Tuning a nanobody against a bacterial thioredoxin

The target is a thioredoxin from Bacillaceae. Its binding site combines hydrophobic strand residues, an acidic helix and neighbouring loops.

Target sequence: MVEWEKKQLMIQNEGLVLLYLYTPMCGTCQVAKRMLTVIDELLPSIVIHSVNLNYFPNEAKELEIESVPCLLIYNDGKEMERVYAFQSVSYLHELIKQYVH

Starting nanobody: EVQLVESGGGLVQPGGSLRLSCAASGFFFMLRWMSWVRQAPGKGLEWIGRITYNGTTEYNPSLESLVTISRDNSKNTLYLQMNSLRAEDTATYYCARQGPNNGGSPGIEGLDVWGQGTTVTVSS

The predicted pose of the binder on its target:
Amino acid sequence: MVEWEKKQLMIQNEGLVLLYLYTPMCGTCQVAKRMLTVIDELLPSIVIHSVNLNYFPNEAKELEIESVPCLLIYNDGKEMERVYAFQSVSYLHELIKQYVH
Amino acid sequence: EVQLVESGGGLVQPGGSLRLSCAASGFFFMLRWMSWVRQAPGKGLEWIGRITYNGTTEYNPSLESLVTISRDNSKNTLYLQMNSLRAEDTATYYCARQGPNNGGSPGIEGLDVWGQGTTVTVSS
């Protein structure tokens, strides 16, 4: 996973954007991060951006983020998935694979 | 707070060039499609074009040869480059954000956040 910084120039690719939203004081976020690290190995063609919401409070409010951890999937600029319950690596793999060709 | 602020307007000679900027804040700019719109004195709104979050552009056909839209996601900034300016290009220029879901028909419908505008005057 790639940490999102204000200097980041490009969101990857042909319209697929994956954002993992977290805060450092979020206990369940560590488990979610480990699951997504496995997804990075299973789907090497994708990039998951890690976003520390402590640096983006107005953006989190504007998106109406209810809690962390949260995974957002955008395709062609449209929000396709908003996941708060990560469940399992298998669940996330099948979900994300739908958007990978 | 979601905000768009245009700058770079002013007086320019016919045939001249100008680059406008739009500073965005309060939302993840890099996720959103953005548009430029203008309004000449006493006229309606004219959609200039838009840019997708990854840089693909679409222009009003009547303006396509005169304008270039670009963005710098690291600076949360949208740009409009205008060349070969004419007196009829005198207008207030607005940046605007495409509404929810980013898609939809080209044009001014569906733009949900607007800047205050910057005025461009083309005059000798």

Every structure and outcome here reflects how a prediction model sees the interface, not a laboratory measurement. Each variant is built on the template, the best design so far. Substitutions are always in the nanobody, and numbering runs sequentially along each chain.

Problem: In CDR1, Phe28 rests on target Val51, Phe56, Glu59 and Leu63. In CDR2, Tyr53 lies against target Ile11, Gly15, Val17, Asp76 and Gly77, while Asn54 has no steady partner. What do Phe28→Ser, Tyr53→Arg and Asn54→His do?

Solution: The variant is predicted to bind far more weakly, with no reliable placement. Losing two aromatic contact surfaces is a likely cause.

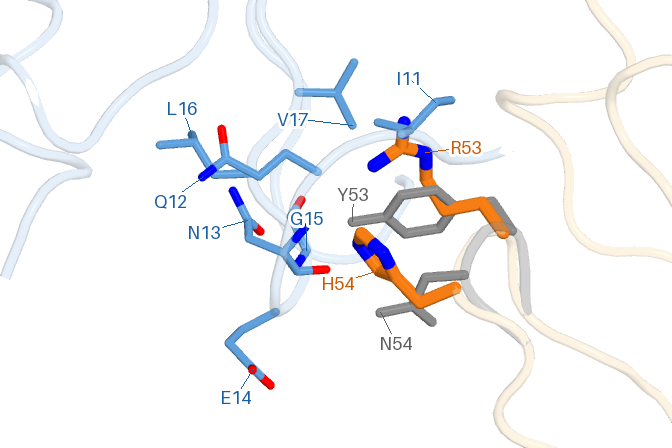
Tyr53→Arg and Asn54→His overlaid on the template pose, with old side chains gray, new ones orange and target Ile11 through Val17 blue. Throughout, dashed lines are the polar contacts of just the one model drawn; only those that persist from model to model count as bonds in the text.

Problem: Gly26 in CDR1 grazes the target helix, and Tyr53 hydrogen-bonds to the target's Gly15 backbone. What follows from Gly26→Asp and Tyr53→Gly?

Solution: This variant outperforms in silico and becomes the template. Asp26 hydrogen-bonds to target Asn58 despite the like charge of nearby Glu59. Gly53 makes little contact, but nanobody Trp33 now meets target Gly77. The new bond, a less crowded CDR2, or both may help.

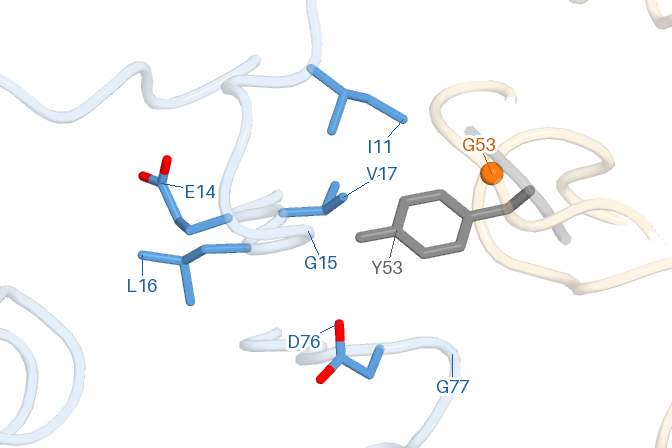
Tyr53→Gly beside target Ile11, Gly15, Val17, Asp76 and Gly77.

Problem: Asp26 bonds to target Asn58, Gly53 brushes target Ile11, and Asn54 bonds to the target's Gln12 backbone. How do Asp26→Gly, Gly53→Val and Asn54→Ser fare?

Solution: The predicted effect is negative. Val53 settles against target Asp76 and Gly77, but both hydrogen bonds disappear and nanobody Leu31 leaves target Leu19. These losses probably outweigh the gains.

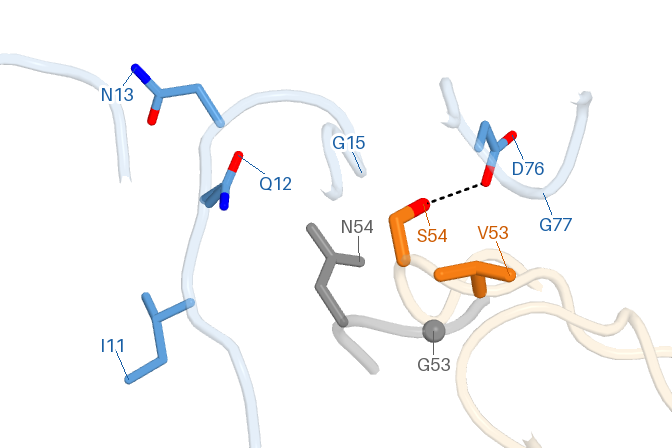
Asn54→Ser and Gly53→Val near target Gln12, Asp76 and Gly77.

Problem: Asp26 holds target Asn58, Phe28 sits among target Trp4, Phe56 and Leu63, and Pro100 in CDR3 skims target Gly77 through Glu79. What about Asp26→Gly, Phe28→Leu and Pro100→Gly?

Solution: A much weaker binder is expected, and no dependable pose emerges. Leucine may fill the hydrophobic patch less well than a ring, though its effect is not isolated.

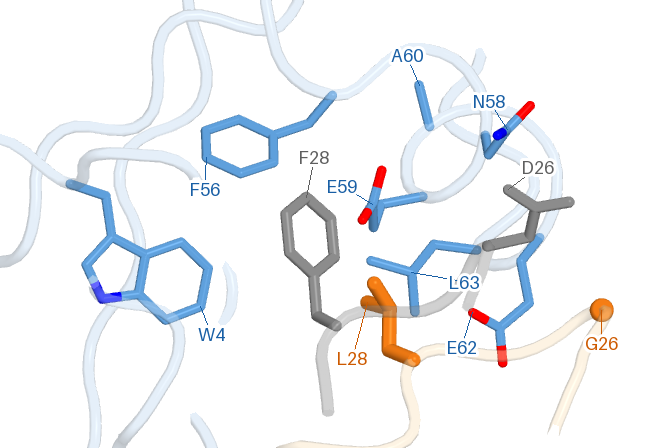
Phe28→Leu and Asp26→Gly with target Trp4, Phe56, Asn58 and Leu63.

Problem: Met30 in CDR1 leans on target Trp4, and Asn54 bonds to the target's Gln12 backbone. What do Met30→Phe and Asn54→Ser bring?

Solution: The variant is predicted to bind more tightly, and both substitutions carry forward. Phe30 reaches target Leu19 as well as Trp4, while Ser54 hydrogen-bonds to the target's Glu14 backbone. The ring plausibly buries more hydrophobic surface, although serine may contribute too.

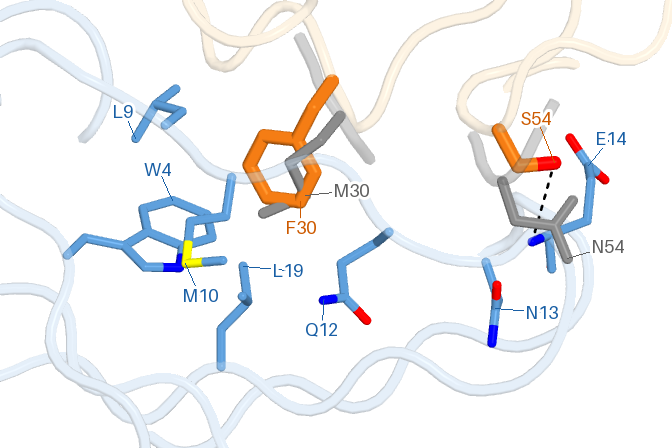
Met30→Phe and Asn54→Ser with target Trp4, Glu14 and Leu19.

Problem: Thr52 in CDR2 has no steady partner, while Ser54 bonds to target Glu14. What happens with Thr52→Arg and Ser54→Asn?

Solution: The pair underperforms badly in silico. Arg52 forms salt bridges with target Glu14 and Asp76, but the nanobody shifts, Asn54 moves to target Ile11, and Asn102 in CDR3 loses its bond to the target's Gly77 backbone. The new charge pairs apparently cannot offset this rearrangement.

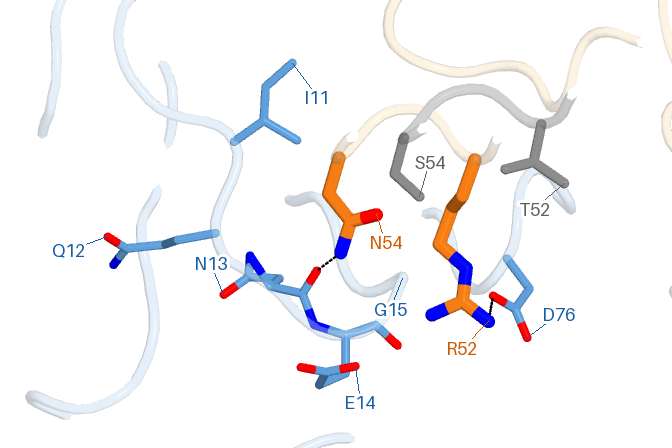
Thr52→Arg and Ser54→Asn near target Ile11, Glu14 and Asp76.

Problem: Leu31 contacts target Leu19 and Tyr74, Arg32 pairs with target Glu62, and Gly103 just reaches target Lys78. How do Leu31→Tyr, Arg32→Asn and Gly103→Pro compare?

Solution: Predicted binding is far weaker, without a settled pose. A lost salt bridge, crowding by tyrosine or a stiffened CDR3 could each be responsible.

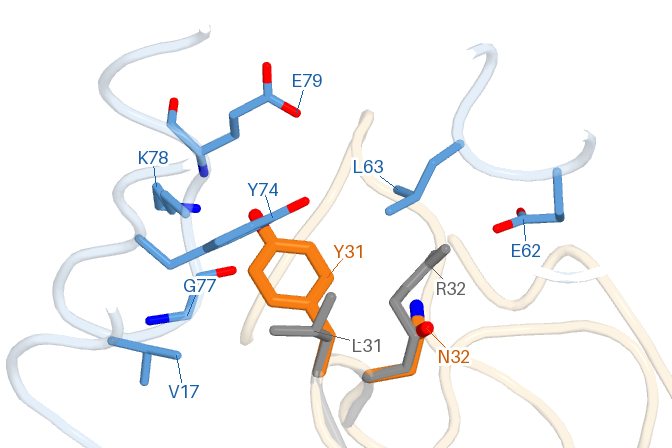
Leu31→Tyr and Arg32→Asn overlaid on the template pose near target Glu62 and Tyr74.

Problem: Phe30 covers target Trp4 and Leu19, while Trp33 lightly touches target Asp76 and Gly77. What is the effect of Phe30→Asn and Trp33→Leu?

Solution: This is expected to be a weaker binder. The pose moves, putting Asn30 on target Leu9 and Leu33 on target Asp76. Backbone hydrogen bonds form elsewhere, but seemingly do not replace the aromatic packing and the bond that nanobody Asn102 loses.

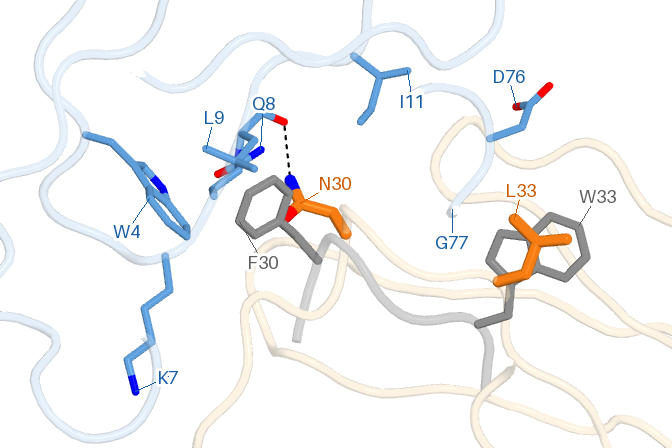
Phe30→Asn and Trp33→Leu with target Trp4, Leu9 and Asp76.

Problem: Ser54 bonds to target Glu14, and Arg97 in CDR3 forms a salt bridge with target Glu62. Where do Ser54→Leu and Arg97→Gly lead?

Solution: The predicted effect is strongly negative, leaving the placement uncertain. Neither replacement has a polar side chain, so both interactions are presumably lost.

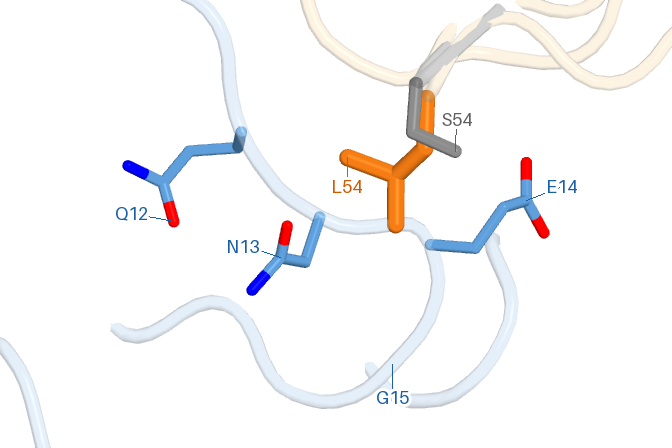
Ser54→Leu overlaid on the template pose beside target Gln12 through Gly15.

Problem: Thr52, Gly53 and Gly55 in CDR2 all lack steady target contacts. What do Thr52→Arg, Gly53→Ala and Gly55→Arg change?

Solution: Tighter binding is predicted, making this the template. Arg52 forms a salt bridge with target Asp76, which also hydrogen-bonds with the nanobody's Ala53 backbone, Ser54 and Trp33. Arg55 only skirts target Ile11 through Asn13. Converging on one aspartate likely helps, and the contrast with the earlier Arg52 variant suggests that this arginine's value depends on its neighbours.

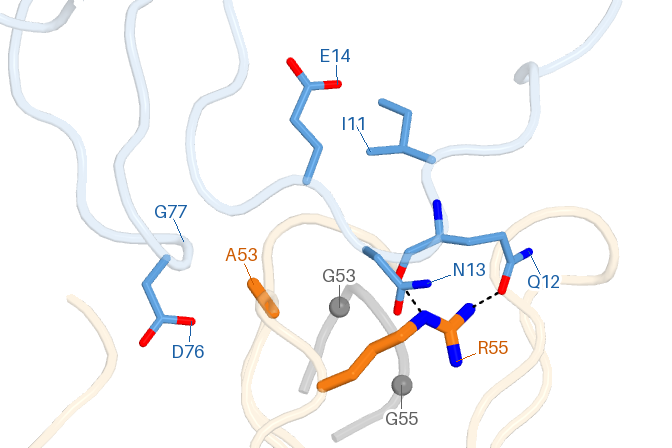
Gly53→Ala and Gly55→Arg near target Ile11, Asn13 and Asp76.

Problem: Ser54 now hydrogen-bonds to target Asp76 through both backbone and side chain, while Arg55 makes only glancing contact. How do Ser54→His and Arg55→Tyr perform?

Solution: They underperform by a wide margin in silico. In a shifted pose, His54 touches target Glu14 and Asp76 without those bonds, Tyr55 finds no steady partner, and Phe30 loses target Gln8 and Ile11. Histidine may be too bulky for serine's role.

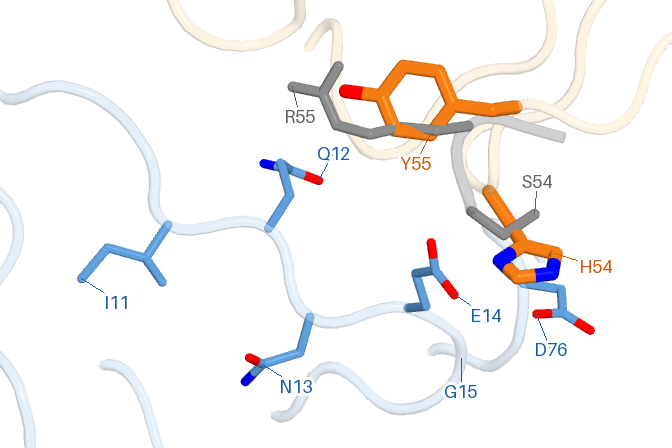
Ser54→His and Arg55→Tyr near target Glu14 and Asp76.

Problem: Arg52 pairs with target Asp76, Arg55 brushes the loop around target Gln12, and Arg97 pairs with target Glu62. What comes of Arg52→Lys, Arg55→Tyr and Arg97→Ser?

Solution: The variant is expected to bind much more weakly and cannot be placed reliably. Lysine keeps its position's charge but serine does not, making the lost bridge to target Glu62 one plausible cause.

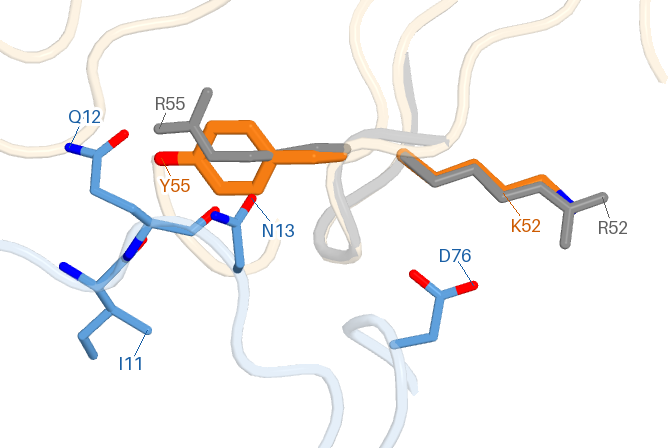
Arg55→Tyr and Arg52→Lys overlaid on the template pose near target Gln12 and Asp76.

Problem: Ala53 nestles against target Asp76, and Arg55 sits at the interface's edge. What about Ala53→His and Arg55→Leu?

Solution: The computed effect is large and negative, with no convincing pose. Histidine may crowd the target loop, in keeping with the other bulky residues tried at position 53.

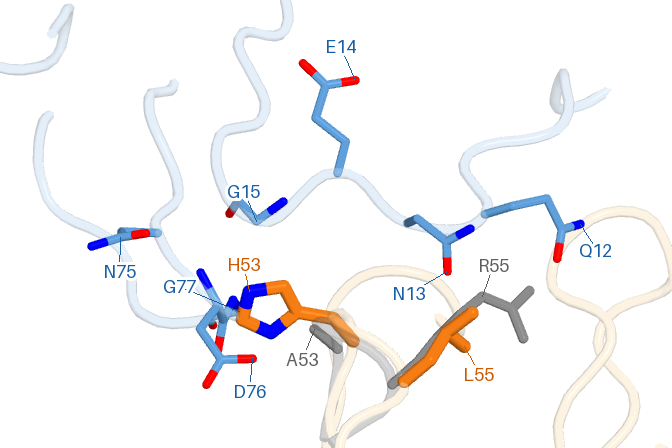
Ala53→His and Arg55→Leu overlaid on the template pose near target Asn13, Asp76 and Gly77.

Problem: Asp26 bonds to target Asn58, and Phe27 lies against target Glu62. How does the interface respond to Asp26→Tyr and Phe27→Leu?

Solution: Modelled binding is far weaker, and the pose is unresolved. Changing both residues probably disturbs CDR1's fit along the target helix.

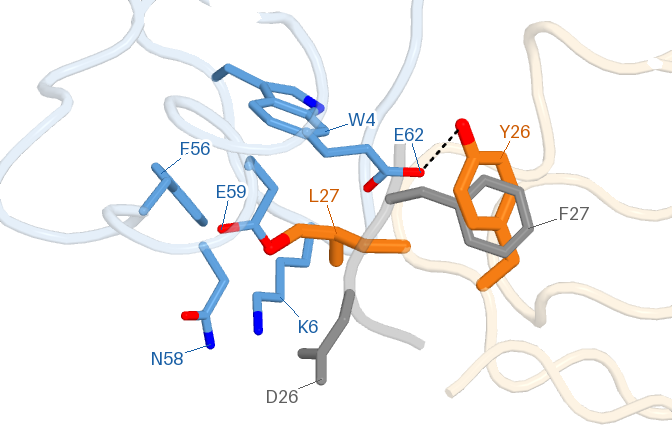
Phe27→Leu and Asp26→Tyr with target Asn58, Glu59 and Glu62.

Problem: Ser54 holds target Asp76, Arg55 grazes target Gln12, and Arg97 bridges to target Glu62. What results from Ser54→Arg, Arg55→Asn and Arg97→Tyr?

Solution: This variant greatly underperforms in silico, with no trustworthy placement. It likely disrupts contacts with both acidic residues at once.

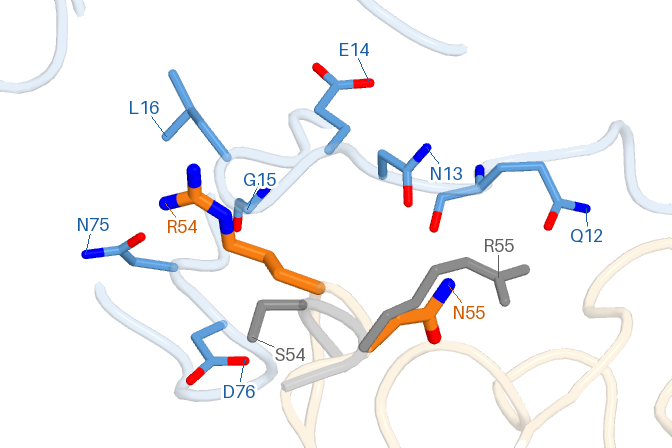
Ser54→Arg and Arg55→Asn overlaid on the template pose near target Gln12, Glu14 and Asp76.

Problem: Phe27 rests on target Glu62, and Ser54 bonds to target Asp76. What do Phe27→Trp and Ser54→Thr do?

Solution: Much weaker binding is predicted, again without a clear pose. Both substitutions keep similar chemistry while adding bulk, suggesting that at least one position has little spare room.

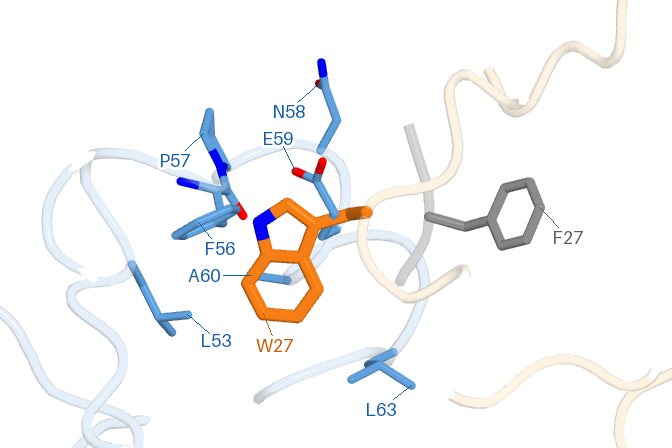
Phe27→Trp overlaid on the template pose near target Phe56, Asn58 and Glu59.

The best design carries Gly26→Asp, Met30→Phe, Thr52→Arg, Tyr53→Ala, Asn54→Ser and Gly55→Arg. It far outperforms the start in silico, with a confidently predicted interface.

Final sequence: EVQLVESGGGLVQPGGSLRLSCAASDFFFFLRWMSWVRQAPGKGLEWIGRIRASRTTEYNPSLESLVTISRDNSKNTLYLQMNSLRAEDTATYYCARQGPNNGGSPGIEGLDVWGQGTTVTVSS

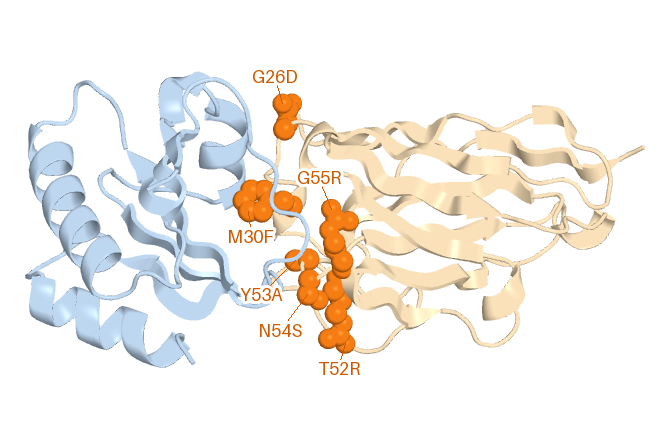
The final complex, with the target pale blue, the nanobody pale orange and side chains that differ from the start as orange spheres.

The predictions favor a hydrophobic CDR1, with Phe28 against target Trp4, Phe56 and Leu63, Phe30 against target Trp4 and Leu19, and Leu31 on target Tyr74. Along the helix, they favor Asp26 bonding to target Asn58, with Phe27 and the positive Arg32 and Arg97 around target Glu62. In CDR2, they favor Arg52 followed by small residues, Ala53 and Ser54, which join Trp33 around target Asp76.

They disfavor losing the CDR1 rings, removing the salt bridges to target Glu62, and adding bulk at nanobody positions 53 and 54. Because the substitutions come in groups, these preferences are firmer for combinations than for any single residue.